Designing a nanobody against a DUF3221 domain-containing protein from Paenibacillaceae

Target sequence: MYRFLVILILVILLSSCNKTNGEEFTISGKVTAIDAKNHYVYVDNQGPIKYKDYNELEIGQRVTFVLYSKSKDDLWDPKLIKIKSFKSP

Starting nanobody, numbered sequentially along the chain: QVQLQESGGGLVQAGGSLRLSCTASGRTISDFSVGWFRQAPGKEREFVATVSRSGSSTDYADSVKGRFTISRDNAKNTVYLQMNSLKPEDTAVYYCAALSFSPSSRREAKFYWGQGTQVTVSS

Predicted structure:
Amino acid sequence: MYRFLVILILVILLSSCNKTNGEEFTISGKVTAIDAKNHYVYVDNQGPIKYKDYNELEIGQRVTFVLYSKSKDDLWDPKLIKIKSFKSP
Amino acid sequence: QVQLQESGGGLVQAGGSLRLSCTASGRTISDFSVGWFRQAPGKEREFVATVSRSGSSTDYADSVKGRFTISRDNAKNTVYLQMNSLKPEDTAVYYCAALSFSPSSRREAKFYWGQGTQVTVSS
Repeated sequence: MYRFLVILILVILLSSCNKTNGEEFTISGKVTAIDAKNHYVYVDNQGPIKYKDYNELEIGQRVTFVLYSKSKDDLWDPKLIKIKSFKSP
Repeated sequence: QVQLQESGGGLVQAGGSLRLSCTASGRTISDFSVGWFRQAPGKEREFVATVSRSGSSTDYADSVKGRFTISRDNAKNTVYLQMNSLKPEDTAVYYCAALSFSPSSRREAKFYWGQGTQVTVSS
């Protein structure tokens, strides 16, 4: 009984094979730059990270971003990197 | 640990071309997604171009799209930035960066920066 359900699930997964992105990664450190025009934040010179609340941050503030990429190839691309969560101690 | 060294910068006239190289040591560049960034005096460091580990995916800042091409040669442990139709606004120190980007969840990403190479475009 379970084996027929597994086969059905595999058929469904084959029809949706384009959704393999979303690997999570973390960038932590100090805010080193803010680009108000593009809403970019840089953490230990890492970025750009597009962040909607960029204007609430200060240079030198310690932050942690949990990000994910929509790219299968692990491409660091500001257009494809999305924020899952944000923390500031 | 990886060390990156840029080369190929210099003085060029507007409309000219220049090719930058970013060579890795300590580790193979094939382990990393690589980007080019630039910083003009008094400005913030700006994204220019990026290439995936395999070289199959690239992207560019709007200001350089159509003029600059990023590529990689993993056998030579090197990433290139071909810059055509250069403008005075392209004058900056250019940096390459290698990003450790593990598909494992919760892995901390790290940028490894080169020392930079000066590009000066005269009018």

All structures and binding changes described here are computational predictions, not experimental observations.

1. Problem: The binder's Ser52, in CDR2, hydrogen-bonds to target Asp73, while its Phe111, in CDR3, rests against target Gln46 and Trp76. What happens with tyrosine in place of Ser52 and leucine in place of Phe111? Solution: The modelled interaction gets much weaker, and no reliable binding arrangement emerges. Added bulk or the lost ring could be responsible. The starting design remains the current lead.

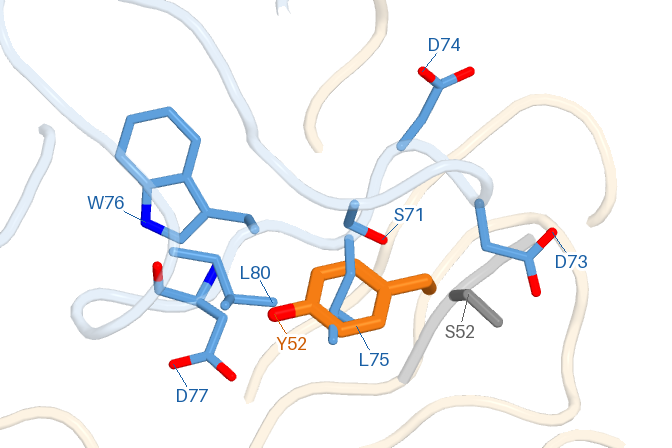
Tyrosine in place of Ser52 near target Asp73, Asp74 and Leu75, with the old side chain gray, the new one orange and target residues blue. Throughout, dashed lines are the polar contacts of just the one model drawn; a bond that most other predictions lack is treated as absent in the text.

2. Problem: Ser56, in the binder's CDR2, also hydrogen-bonds to target Asp73. How does arginine in its place fare? Solution: The mutant scores about level with the current lead and is not kept. Arginine forms a salt bridge with Asp73, apparently an even trade for the hydrogen bond.

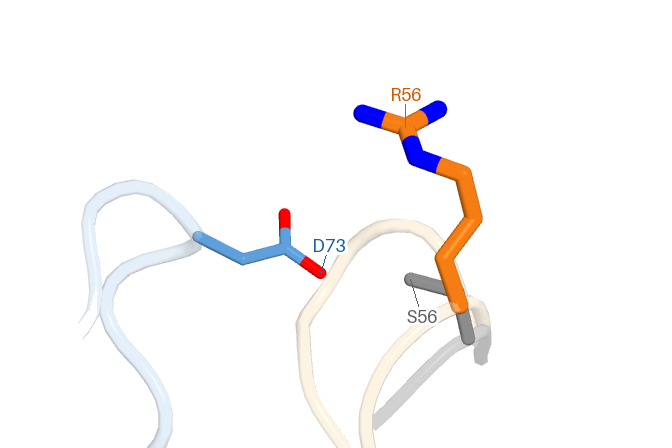
Arginine in place of Ser56, with target Asp73.

3. Problem: In CDR3, the binder's Phe101 touches target Phe25, Ser69 and Asp74, and its Ala109 lies against Phe25 while pairing backbones with target Thr26. What follows from tyrosine in place of Phe101 and glutamate in place of Ala109? Solution: The pair is expected to hurt and is dropped. The binder's placement becomes uncertain. Both mutations add polarity beside the nonpolar Phe25, a plausible cost, though neither is tested alone.

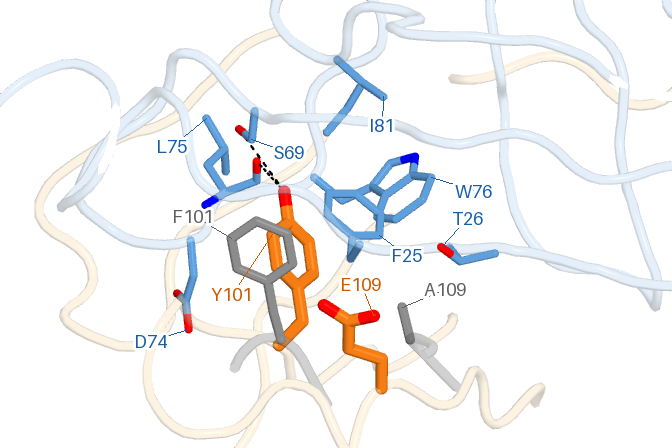
Tyrosine in place of Phe101 and glutamate in place of Ala109, near target Phe25, Thr26 and Asp74.

4. Problem: The binder's Asp59, in CDR2, forms a salt bridge with target Lys79 but sits against the likewise negative target Asp77. Its Ser104, in CDR3, grazes target Glu23 and Glu24. What about asparagine in place of Asp59 and glycine in place of Ser104? Solution: The modelled interface improves greatly, and this mutant becomes the current lead. Asn59 hydrogen-bonds to Lys79 and touches target Leu75 and Asp77, while Gly104 makes little contact. Relief of charge repulsion is a likely reason, although the glycine may contribute.

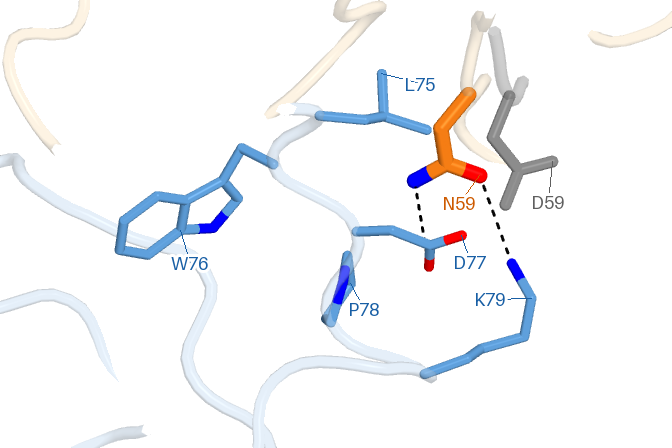
Asparagine in place of Asp59, among target Leu75, Asp77 and Lys79.

5. Problem: In the binder's CDR2, Thr50 touches target Trp76 and hydrogen-bonds to its backbone, and Arg53 holds target Asp74 by a salt bridge and a backbone hydrogen bond. How do valine in place of Thr50 and lysine in place of Arg53 compare? Solution: The mutant scores far below the current lead and is discarded. Valine still touches Trp76 and lysine keeps the salt bridge, but both hydrogen bonds vanish, which may explain the loss.

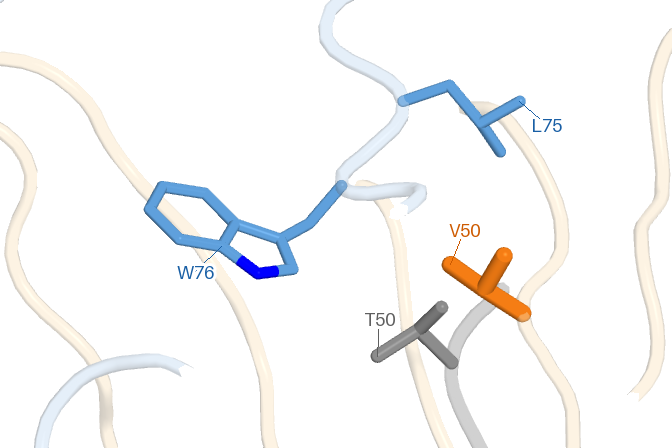
Valine in place of Thr50, with target Leu75 and Trp76.

6. Problem: The binder's Asn59 contacts target Leu75, Asp77 and Lys79, and its Pro103, in CDR3, leans on target Asp74. What comes of aspartate in place of Asn59 and glycine in place of Pro103? Solution: The modelled interface deteriorates sharply, so the current lead stands. The binder shifts, Gly103 has no lasting contact, and Asp59 regains the salt bridge to Lys79 along with the like charge beside Asp77. That repulsion is a reasonable suspect, but this pair cannot establish it.

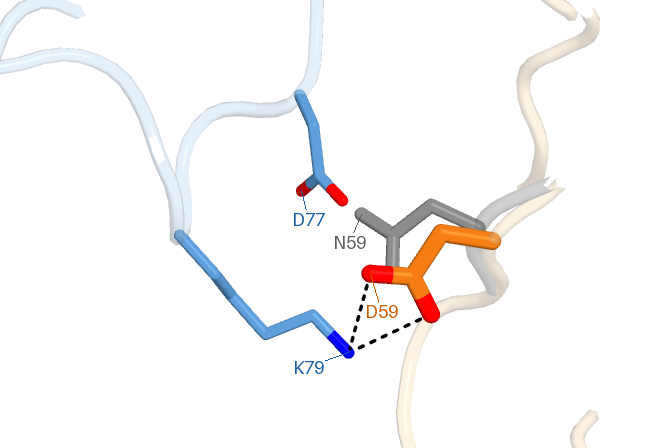
Aspartate in place of Asn59 near target Asp77 and Lys79, with the earlier binder overlaid on the new pose.

7. Problem: The binder's Phe111 lies against target Gln46, Gly47 and Trp76, with a backbone hydrogen bond to Gln46. What does leucine in its place do alone? Solution: It is expected to hurt badly and is not adopted. No dependable pose is found, suggesting that leucine cannot replace the flat ring beside Trp76. This mutation could by itself account for the first mutant's result.

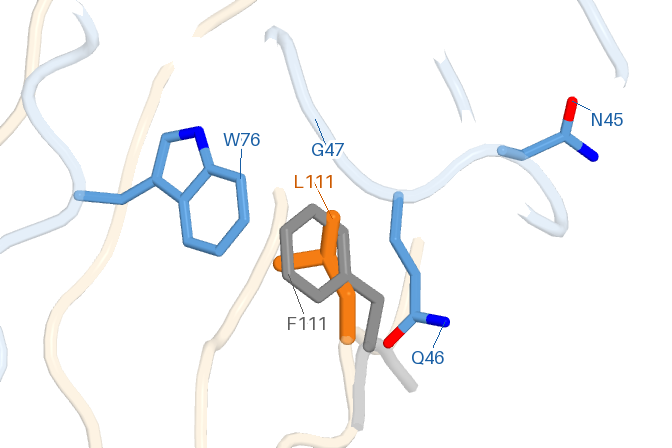
Leucine in place of Phe111, near target Gln46, Gly47 and Trp76.

8. Problem: Ser100, in the binder's CDR3, makes no consistent contact with the target. Does aspartate in its place matter? Solution: The modelled interaction gets stronger, making this the current lead. Asp100 has no steady contact either, but the binder's neighboring Leu99 now touches target Trp76. The effect may be indirect, through the shape of the loop.

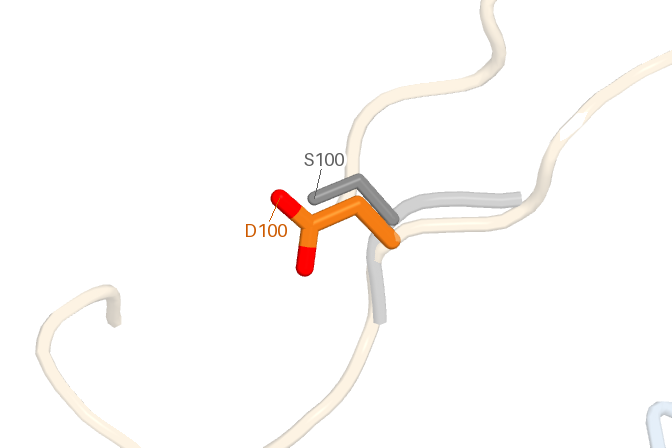
Aspartate in place of Ser100, with no target residue close enough to draw.

9. Problem: The binder's Phe111 still sits against target Gln46, Gly47 and Trp76. How does methionine in its place perform? Solution: This mutant scores far below the current lead and is set aside. Again the binder has no well-defined position, so a flexible nonpolar chain seems no substitute for the ring.

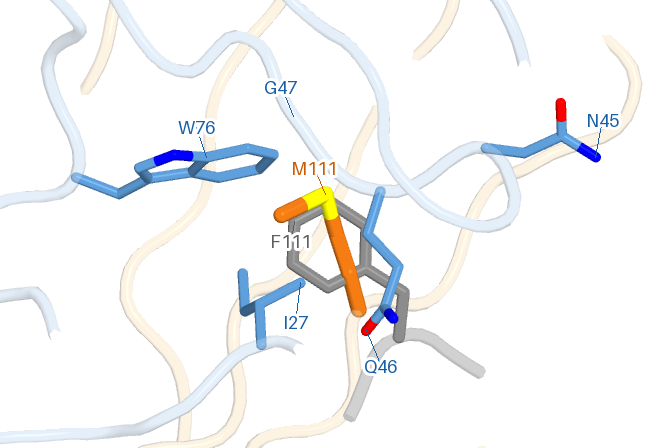
Methionine in place of Phe111, near target Gln46, Gly47 and Trp76.

10. Problem: The binder's Asn59 touches target Asp77 and hydrogen-bonds to target Lys79. What is the effect of glycine in its place? Solution: The modelled interaction gets much weaker, and asparagine stays. Glycine only brushes target Leu75 and Asp77, and the binder's framework contacts rearrange. Avoiding a negative charge is apparently not enough here; asparagine's own contacts seem to count.

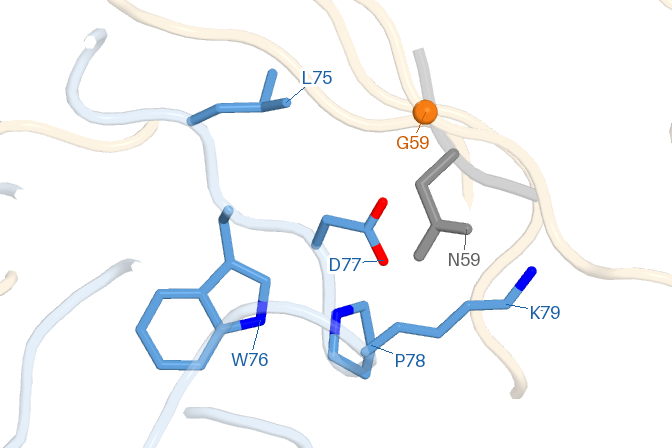
Glycine in place of Asn59, near target Leu75, Asp77 and Lys79.

11. Problem: The binder's Ser57, in CDR2, touches target Leu75, and its Lys110, in CDR3, hardly reaches target Gln46. What changes with histidine in place of Ser57 and valine in place of Lys110? Solution: The modelled interface is about as good as before, and neither mutation is kept. His57 exchanges the Leu75 contact for a hydrogen bond to target Asp73, possibly an even swap, while Val110 stays peripheral.

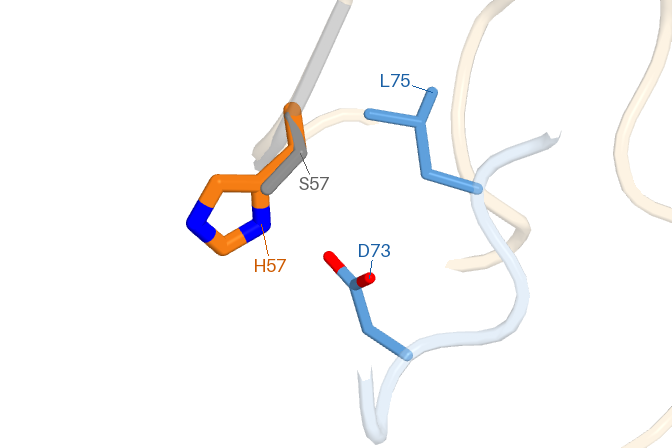
Histidine in place of Ser57, with target Asp73 and Leu75.

12. Problem: The binder's Ser52 rests against target Asp73 and Leu75. What happens with glycine in its place? Solution: The mutation is expected to help and joins the current lead. Glycine itself makes little contact, but the backbone of the binder's Arg53 and Ser54 gains hydrogen bonds to Asp73. Removing the side chain may let CDR2 settle around that aspartate.

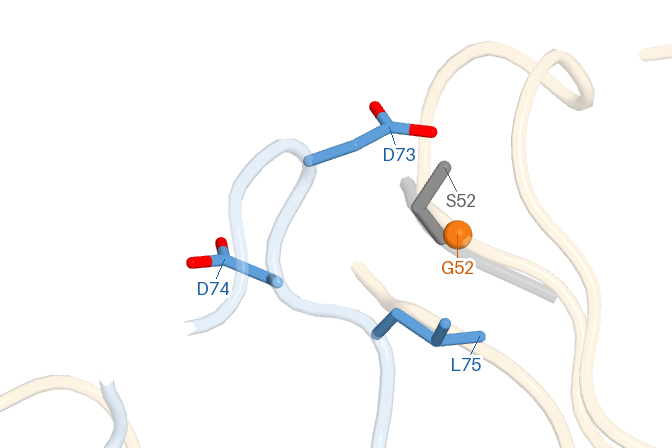
Glycine in place of Ser52, near target Asp73, Asp74 and Leu75.

13. Problem: The binder's Ser33, in CDR1, hydrogen-bonds to the backbone of target Asp74, and its Pro103 now touches target Glu23. How does glycine in place of each fare? Solution: The mutant scores above the current lead and replaces it. Both glycines make only faint contact, but the binder's Arg106 takes over from its Gly104 in pairing backbones with target Glu24, and also reaches target Val66. A more flexible CDR3 may allow this, though the credit cannot be divided. Gly103's presence here adds to the suspicion of Asp59 in the sixth mutant.

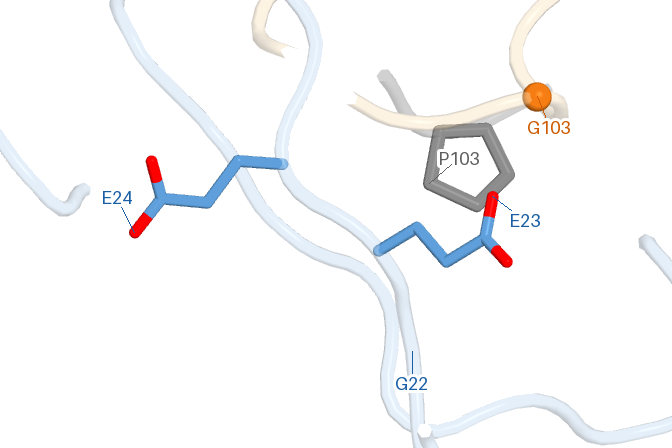
Glycine in place of Pro103, near target Gly22, Glu23 and Glu24.

14. Problem: In the current lead, the binder's Phe111 contacts target Gln46 and Trp76. What about isoleucine in its place? Solution: The modelled interface deteriorates severely, and phenylalanine stays. As with leucine and methionine, no convincing pose appears, pointing to a need for aromatic shape beyond simple hydrophobicity.

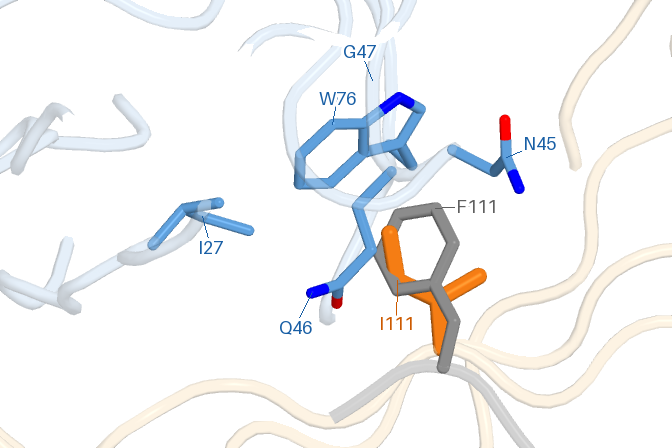
Isoleucine in place of Phe111, near target Gln46, Gly47 and Trp76.

15. Problem: The binder's Gly104 makes a backbone hydrogen bond to target Glu23. Its Arg106, also in CDR3, forms a salt bridge with target Glu24, backbone bonds to Glu24 and Thr26, and a contact with Val66. What follows from arginine in place of Gly104 and lysine in place of Arg106? Solution: The pair is expected to make little difference and is not carried forward. Arg104 finds no stable partner and Lys106 only skims Glu24. The contacts do not explain why losing so much costs so little.

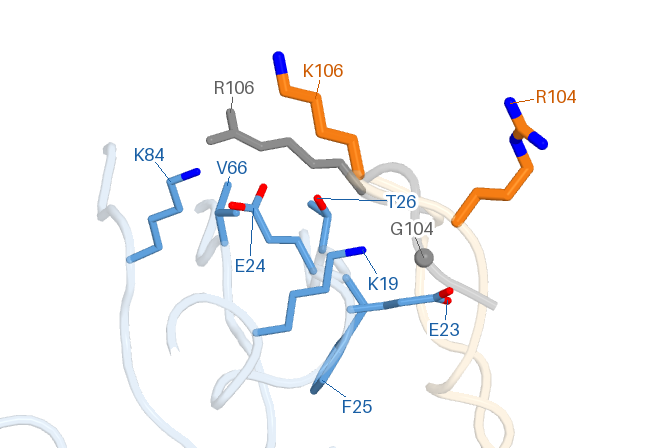
Arginine in place of Gly104 and lysine in place of Arg106, near target Glu23, Glu24, Thr26 and Val66.

16. Problem: The binder's Gly52 and Ser56 now lie only lightly against target Asp73, with Gly52 also near target Asp74 and Leu75. How do asparagine in place of Gly52 and aspartate in place of Ser56 fare? Solution: The modelled interaction gets weaker, so the current lead holds. Asn52 hydrogen-bonds to Asp73, but the binder's Arg53 and Ser57 each lose a bond to it, and Asp56 brings a like charge close. Crowding, repulsion or both may be responsible.

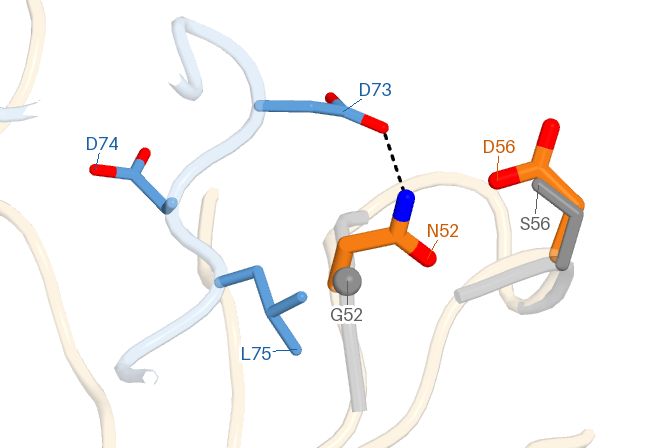
Asparagine in place of Gly52 and aspartate in place of Ser56, near target Asp73, Asp74 and Leu75.

17. Problem: The binder's Gly52 just grazes target Asp73, Asp74 and Leu75. What does serine in its place do in this background? Solution: The mutant scores about the same, and glycine is retained. The binder's Ser52 and Ser56 hydrogen-bond to Asp73 and its Arg53 gains a salt bridge there, while Arg53 and Ser57 each lose a hydrogen bond. Glycine's earlier advantage thus seems to depend on the surrounding sequence.

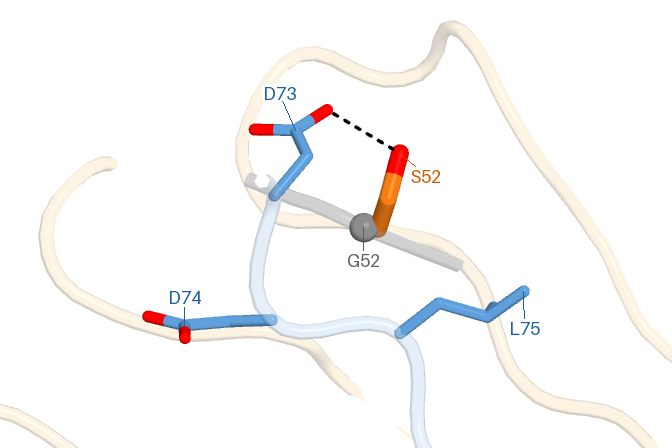
Serine in place of Gly52, near target Asp73, Asp74 and Leu75.

The best design overall is the thirteenth mutant, which carries Gly33, Gly52, Asn59, Asp100, Gly103 and Gly104. It scores far above the starting design, with a confidently predicted interface.

Final sequence: QVQLQESGGGLVQAGGSLRLSCTASGRTISDFGVGWFRQAPGKEREFVATVGRSGSSTNYADSVKGRFTISRDNAKNTVYLQMNSLKPEDTAVYYCAALDFSGGSRREAKFYWGQGTQVTVSS

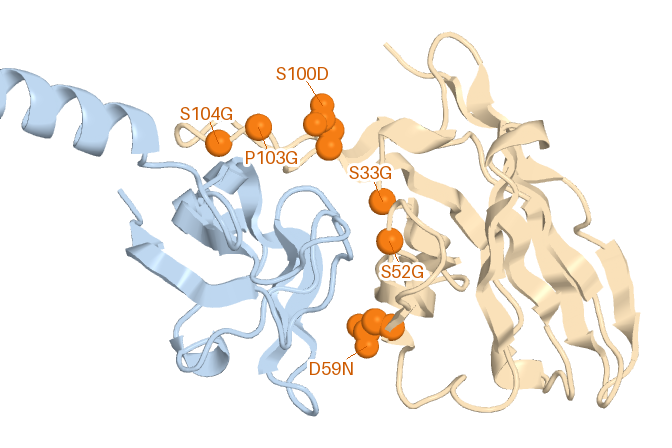
The final complex, with the target pale blue, the binder pale orange and side chains that differ from the start as orange spheres.

The predictions favor a binder that grips the target's loop from Asp73 to Lys79 with CDR2 while CDR3 runs along target Glu24 to Ser28. The clearest preferences are phenylalanine at binder position 111, against target Gln46 and Trp76, and neutral, hydrogen-bonding asparagine at 59, beside target Asp77 and Lys79. Position 52 suits glycine or serine, leaving room for hydrogen bonds around target Asp73, and aspartate at 100 is favored despite making no steady contact.

Evidence from paired mutations supports keeping the binder's Thr50 and Arg53 against target Trp76 and Asp74, its nonpolar Phe101 and Ala109 against target Phe25, and glycines at 33, 103 and 104. The predictions disfavor aliphatic residues at 111 and glycine at 59. More tentatively, they argue against larger side chains at 52 and negative charges at 56 or 59, next to the target's aspartates.